# Varying a minibinder against human Mucin-6

The target is human Mucin-6 (MUC6).

Target sequence: GHCSLEGGSFVTTFDARPYRFHGTCTYILLQSPQLPEDGALMAVYDKSGVSHSETSLVAVVYLSRQDKIVISQDEVVTNNGEAKWLPYKTRNITVFRQTSTHLQMATSFGLELVVQLRPIFQAYVTVGPQFRGQTRGLCGNFNGDTTDDFTTSMGIAEGTASLFVDSWRAGNCPAALERETDPCS

Starting binder sequence: GSEELFERAKELIDRAIEAARRGDFEEAKRLLDEAFKLIEEAARRGLDEELIEALRYAAKLVREGIEAGNPKLIRVAKWLLMVVWFEVDRR

Backbone model:
């Protein structure tokens, strides 16, 4: 299964359903019981600077009970906030430079992430067949049926990408109007 | 209550990372020192241990970002705070 995060917030699900959204938050890309230690893959989006409504991918985060690995648009790789030199290896995960413009995170549990650093920060998620029908998040449910790929975190199939994407926000992100004044709370 | 101390500590940590992002490291350190005091007071008052660990982890992320003095790591710390707060909230 393949899921892609390209350009101006374009997403193509594991079932090949394309959509676009505009948001400035952290979102759950992929959750699955196939990921060990309550693992999840998340994407961080922020304003892209050319239009008030345009947003783009700025980081990808893999988290589990022990790891919070960040690969950022700034070409920094961290785990739990600490910068790591590549190749970086844990028990089940290796992050390495695939080419001058691409990084790869390979895992023993059937998840692969390729990150294009230049010219545009983009991400490509590949999962093995054991994930079929067992995924949730922005990459969809991987069940071979595009009509329910917009299934929300509450299990409701939506007809619009915006309601679906908003349901997968990870955290208390302000609405677009509220972002103009960063509140201290 | 101890829940009020949690929210105040969280607020101070969030303000500290924002101060660090704009380069005001003296203000960031001051806010963070106050946050550590509130975290320890909340611990003494019996706030749930998982919440205390989340606050300590969050405060440490910010402190380490400040000490590194690297804007790229400060941005990472900000993104990780959002993840930490999400993990706390979904309980």
């Amino acid at each position: 299964g393949h899921c892609s995060l390209e350009g101006g917030s374009f997403v193509t699900t594991f079932d090949a359903r394309p959509y676009r959204f505009h948001g400035t938050c952290t979102y759950i890309l992929l959750q699955s019981p196939q990921l060990p230690e309550d693992g999840a893959l998340m994407a961080v989006y922020d304003k892209s600077g050319v239009s008030h409504s345009e947003t783009s991918l700025v980081a990808v985060v893999y988290l589990s009970r022990q790891d919070k690995i960040v690969i950022s648009q700034d070409e920094v790789v961290t785990n739990n906030g600490e910068a790591k030199w590549l190749p970086y290896k844990t028990r089940n995960i290796t992050v390495f430079r695939q080419t001058s413009t691409h990084l790869q995170m390979a895992t023993s549990f059937g998840l692969e992430l390729v990150v294009q650093l230049r010219p545009i920060f983009q991400a490509y998620v590949t999962v093995g067949p054991q994930f079929r029908g067992q995924t949730r998040g922005l990459c969809g449910n991987f069940n071979g049926d595009t009509t329910d790929d917009f299934t929300t975190s509450m299990g409701i199939a939506e007809g619009t990408a915006s309601l679906f994407v908003d349901s997968w926000r990870a955290g208390n992100c302000p609405a677009a109007l509220e972002r103009e004044t960063d509140p201290c709370s | 209550g101890s829940e009020e101390l949690f929210e105040r500590a969280k607020e101070l940590i969030d303000r500290a990372i924002e101060a660090a992002r704009r380069g005001d490291f003296e203000e960031a350190k001051r806010l963070l020192d106050e946050a550590f005091k509130l975290i320890e007071e909340a611990a003494r008052r019996g706030l749930d241990e998982e919440l205390i660990e989340a606050l300590r982890y969050a405060a440490k992320l910010v402190r380490e970002g400040i000490e590194a003095g690297n804007p790229k790591l400060i941005r990472v710390a900000k993104w990780l705070l959002m993840v930490v707060w999400f993990e706390v909230d979904r309980r």

All structures and binding effects here are computed rather than measured, and may be mistaken.

## 1. L73->N

Problem: Binder L73, on helix 4, grazes target V76, T78, G81 and A83. Could L73->N boost predicted affinity?

Solution: No, it likely reduces binding greatly, and the starting design remains the template. No reliable bound arrangement emerges. A polar amide may be a poor substitute for leucine beside this partly nonpolar patch, and asparagine also tends to weaken helices.

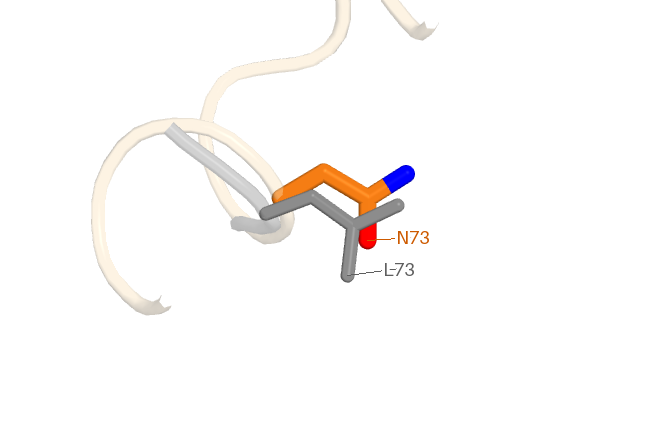
L73->N, with the old binder overlaid on the new pose, the old side chain gray and the new one orange; target residues, blue in other close-ups, are too distant to draw. Here and below, any dashes link polar atoms that lie close in one sampled model; some don't hold up in repeat predictions, and the text doesn't count them.

## 2. L73->W/F86->W

Problem: Consider L73->W/F86->W on helix 4. Binder L73 makes only light contact, while F86 rests against target I28, M42 and A170. Does the pair raise, lower or preserve predicted binding?

Solution: It lowers predicted binding sharply, so the template stays. The binder cannot be placed with confidence. Two larger rings may crowd the interface, but this variant cannot separate their effects.

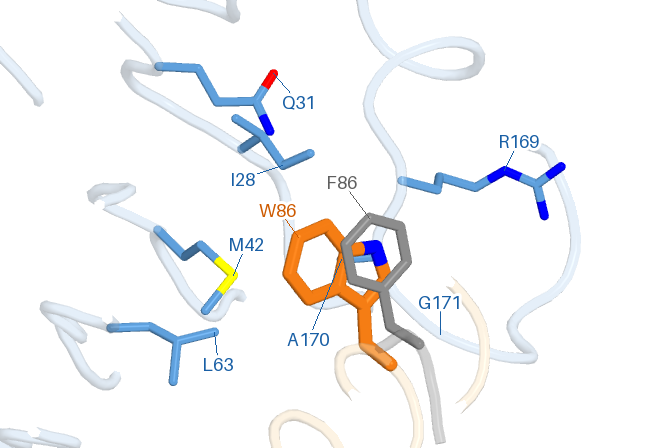
Binder F86->W among target I28, Q31, M42, L63 and A170.

## 3. A54->E/K78->R/F86->W

Problem: Binder A54 on helix 3 and K78 on helix 4 have no lasting target contacts, while F86 meets target I28, M42 and A170. Does A54->E/K78->R/F86->W favour predicted binding or disfavour it?

Solution: Neither, the prediction suggests, and the template is kept. W86 has the same partners as phenylalanine. Binder R78 reaches target P174, and binder L80 reaches target N80. Target E178 gains a salt bridge with binder R21 but lies near the like-charged binder E18. Binder W79 and V83 lose target V70 and K68 respectively, so gains and losses may cancel.

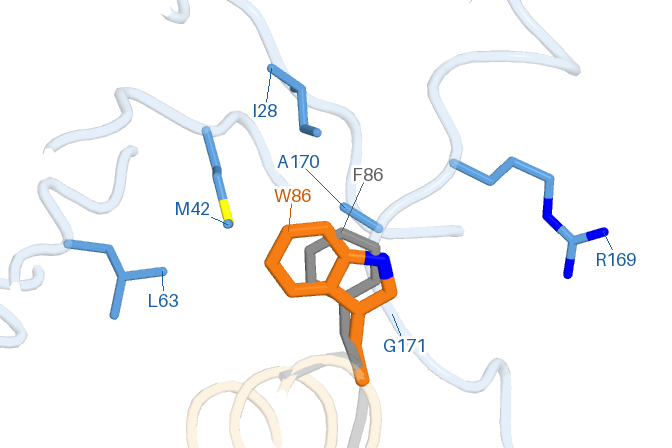
Binder F86->W beside target I28, M42, L63 and A170.

## 4. V76->I/F86->W

Problem: On helix 4, binder V76 sits against target V70 and T78, and binder F86 against target I28, M42 and A170. Could V76->I/F86->W boost predicted affinity?

Solution: Yes, binding is predicted to strengthen, and this variant becomes the template. Both positions keep their partners, with binder I76 adding target V76 and binder W86 adding target L63, although binder W79 loses target V70. The larger side chains plausibly cover more of the nonpolar strand surface, but neither can be credited alone.

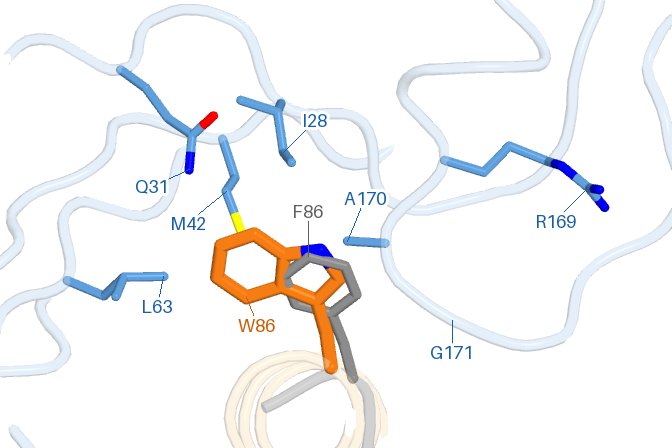
Binder F86->W with target I28, Q31, M42, L63 and A170.

## 5. I76->V/L80->F

Problem: Consider I76->V/L80->F on helix 4. Binder I76 touches target V70, V76 and T78, and binder L80 lies against target K68 and V70. Is predicted binding raised, lowered or preserved?

Solution: Predicted binding falls steeply, and neither change is kept. There is no dependable model of the complex. Since valine at 76 is tolerated in earlier designs, suspicion falls on F80, whose rigid ring may not fit where leucine does.

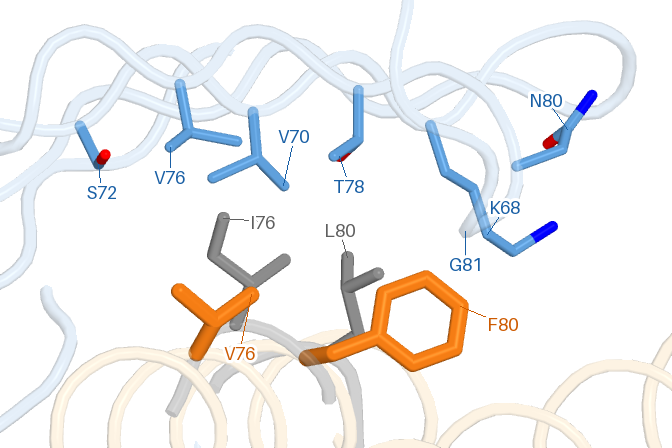
Binder I76->V/L80->F near target K68, V70, V76 and T78.

## 6. Y57->W/I76->V

Problem: Binder Y57, on helix 3, leans on target K68 and N80 and hydrogen-bonds to the latter. Binder I76 covers target V70, V76 and T78. Does Y57->W/I76->V favour predicted binding or disfavour it?

Solution: It strongly disfavours predicted binding, leaving the template as it is. No convincing docked position is found. Tryptophan is bulkier than tyrosine and lacks its hydroxyl, so it may forfeit the hydrogen bond. Shortening residue 76 could add to the loss.

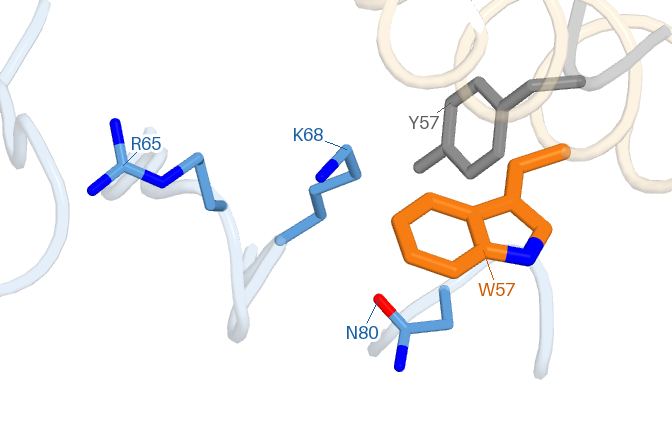
Binder Y57->W beside target R65, K68 and N80.

## 7. A54->E/I76->V/M82->T/V83->I

Problem: Binder A54 has no regular partner, and I76 meets target V70, V76 and T78. Further along helix 4, binder M82 skims target T26, A170, G171 and C173, while binder V83 presses on target M42, L63 and K68. Could A54->E/I76->V/M82->T/V83->I boost predicted affinity?

Solution: Yes, a slight gain is predicted, and all four changes enter the template. Binder I83 contacts target T26, M42, V61 and L63, and binder T82 settles on target G171. Binder E54 stays unengaged, and binder V76 gives up target V76. Nearby, binder W79 regains target V70, L80 reaches target N80, and E87 loses target L63. Isoleucine may fill its hydrophobic patch better, though its contribution is not isolated.

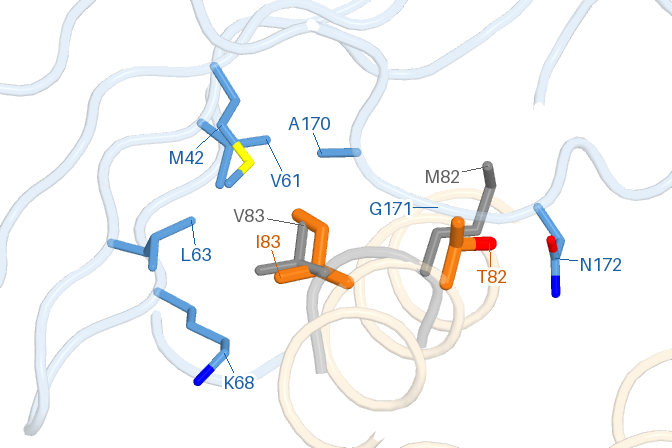
Binder M82->T/V83->I with target M42, V61, L63, K68 and G171.

## 8. K78->A

Problem: Consider K78->A, which trims a helix 4 lysine with no persistent target contact. Does it raise, lower or preserve predicted binding?

Solution: It is predicted to preserve binding, and the template keeps K78. Alanine finds no partner either, which suggests this side chain matters little to the interface. Binder L80 and I83 lose target N80 and L63 respectively, at no evident cost.

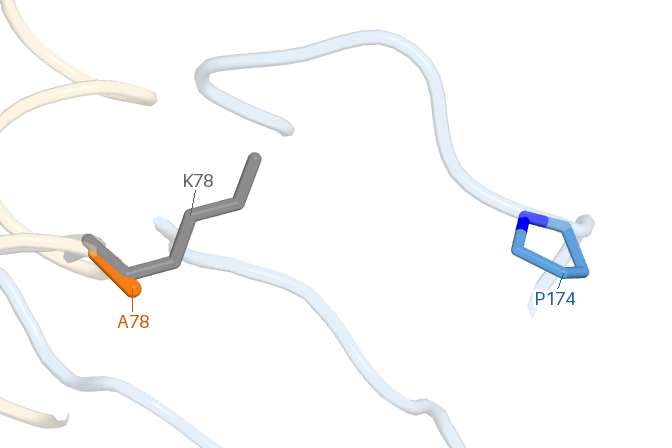
Binder K78->A near target P174.

## 9. G65->A/A77->V/K78->R

Problem: Binder G65 on helix 3 and A77 and K78 on helix 4 all lack stable contact with the target. Does G65->A/A77->V/K78->R favour predicted binding or disfavour it?

Solution: Neither, it seems from the prediction, so the template is unchanged. A65 and V77 remain unengaged, and R78 only brushes target P174. Binder L80 loses target N80, and binder I83 loses target T26. The changes probably lie too far outside the contact surface to matter much.

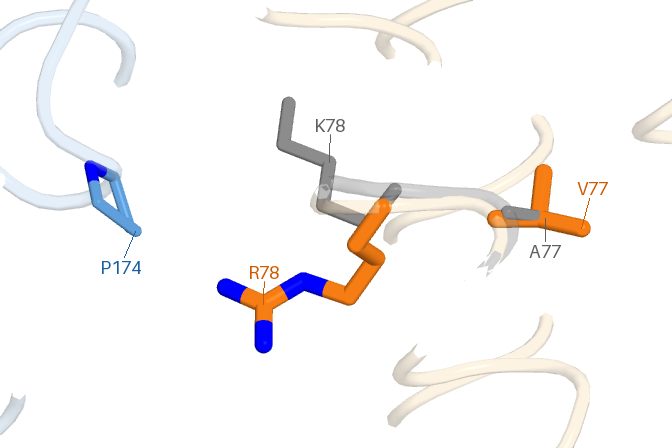
Binder A77->V/K78->R near target P174.

## 10. T82->Q/I83->V

Problem: Binder T82 rests on target G171, and binder I83 on target T26, M42, V61 and L63. Could T82->Q/I83->V boost predicted affinity?

Solution: No, binding is expected to weaken, and the template stands. Binder V83 retains only target M42, while binder Q82 just grazes target T26 and C173. Thinner hydrophobic packing is a plausible cause, though the longer polar glutamine may share the blame.

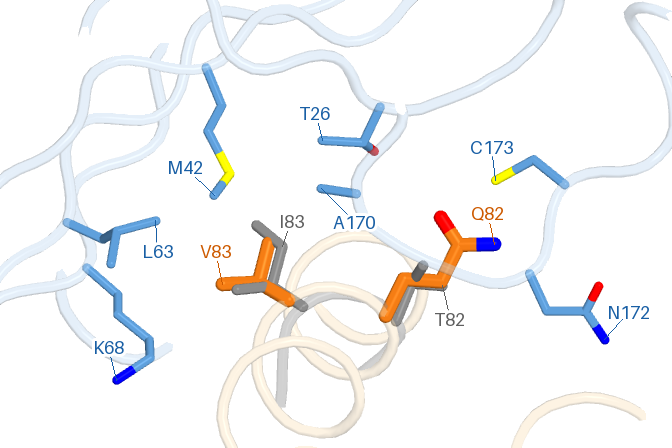
Binder T82->Q/I83->V with target T26, M42, L63 and C173.

## 11. K78->V/W86->V

Problem: Consider K78->V/W86->V. Binder K78 has no consistent partner, whereas W86 covers target I28, M42, A170 and G171. Is predicted binding raised, lowered or preserved?

Solution: Predicted binding drops greatly, and both changes are discarded. The bound position becomes uncertain. Valine is probably too small to span the strand and loop residues that an aromatic ring reaches. Two added valines, which suit helices poorly, could also destabilize helix 4.

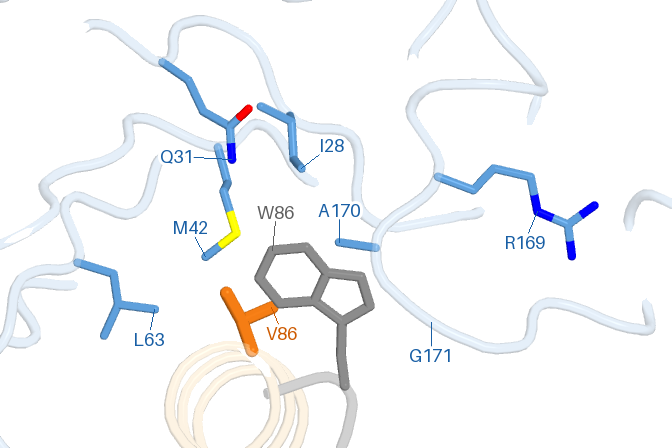
Binder W86->V among target I28, M42, L63, A170 and G171.

## 12. K78->R

Problem: Binder K78 makes no sustained contact with the target. Does K78->R on its own favour predicted binding or disfavour it?

Solution: Neither, as modelled, and lysine stays in the template. Arginine keeps the positive charge and likewise finds no lasting partner, consistent with a peripheral position. Binder L80 and I83 again lose target N80 and L63 respectively.

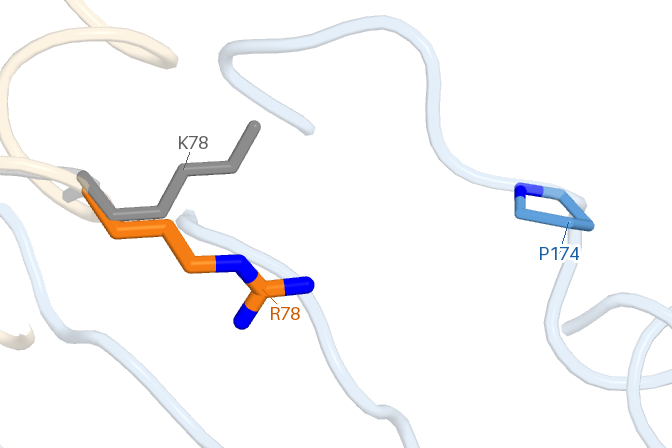
Binder K78->R near target P174.

## 13. T82->V

Problem: Binder T82 lies against G171 in a target loop. Could T82->V boost predicted affinity?

Solution: Yes, stronger binding is predicted, and V82 joins the template. It touches target T26, A170 and G171 only lightly, and binder L80 loses target N80, so the contacts do not explain the gain. Replacing a hydroxyl with a methyl might make this side chain easier to shield from water.

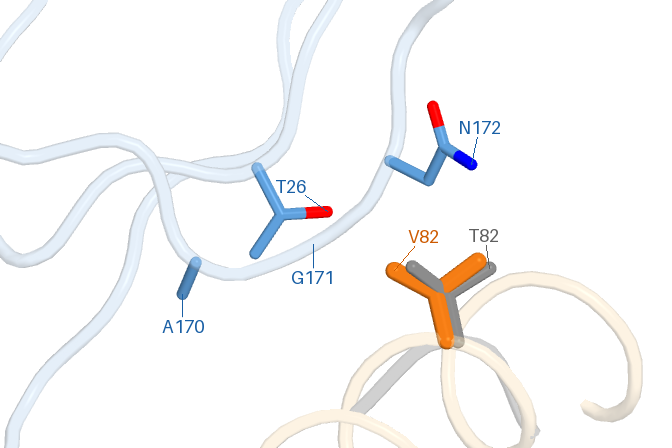
Binder T82->V with target T26, A170, G171 and N172.

## 14. V76->H

Problem: Consider V76->H, at a binder position that nestles against target V70 and T78. Does it raise, lower or preserve predicted binding?

Solution: It lowers predicted binding greatly, so the template keeps valine. Histidine contacts target V70, S72, V76 and T78 and hydrogen-bonds to S72 and T78, but the binder shifts. Although binder E54 gains a salt bridge with target K68, binder Y57 loses both its packing against that lysine and its hydrogen bond to target N80. The polar ring seems to gain local contacts at the expense of the overall fit.

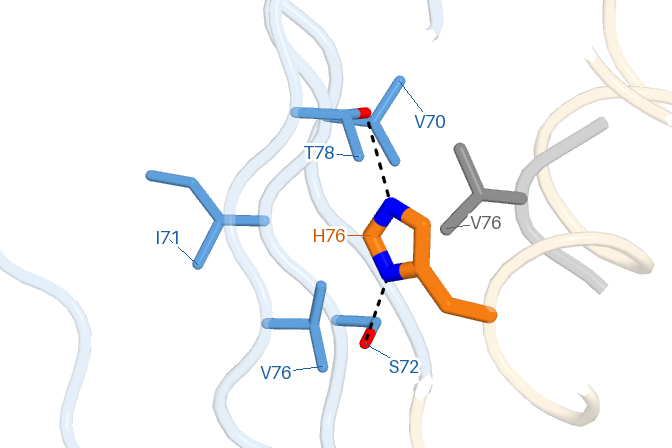
Binder V76->H with target V70, S72, V76 and T78.

## What the predictions favour

The best design overall is variant 13, which carries A54->E/M82->V/V83->I/F86->W and is predicted to bind far better than the start.

Final binder sequence: GSEELFERAKELIDRAIEAARRGDFEEAKRLLDEAFKLIEEAARRGLDEELIEELRYAAKLVREGIEAGNPKLIRVAKWLLVIVWWEVDRR

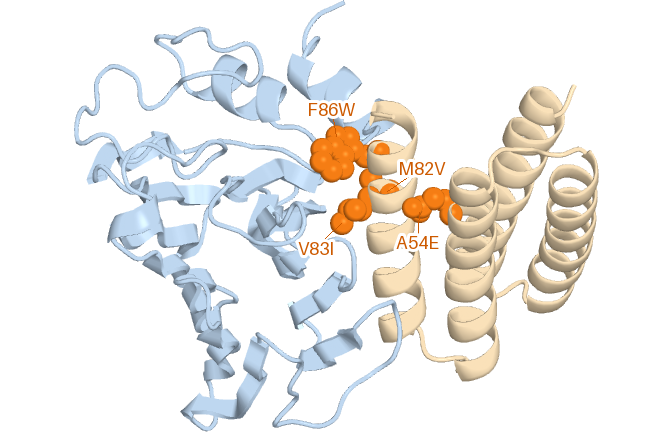
The final complex, with the target pale blue, the binder pale orange and side chains that differ from the start as orange spheres.

The predictions favour a hydrophobic face on helix 4 laid across the target's strands. Binder position 76 suits valine or isoleucine against target V70 and T78, and position 80 suits leucine against target K68 and V70. Binder W79, never varied, covers target V44, V58, A59, V70 and S72. Isoleucine appears to suit binder position 83, over target T26, M42, V61 and L63, as does a large aromatic at 86, over target I28, M42 and A170. At binder position 82, valine is favoured over threonine.

Polar contacts border this face. Binder Y57 hydrogen-bonds to target N80, and binder R75 and E87, also never varied, form salt bridges with target D74 and K68 respectively. Binder position 78 accepts lysine, arginine or alanine about equally.

The clearest things to avoid in the binder are asparagine in place of L73 and histidine at 76. On the less direct evidence of combined changes, the predictions also discourage tryptophan at 57 or 73, phenylalanine at 80, valine at 86, and glutamine at 82 paired with valine at 83.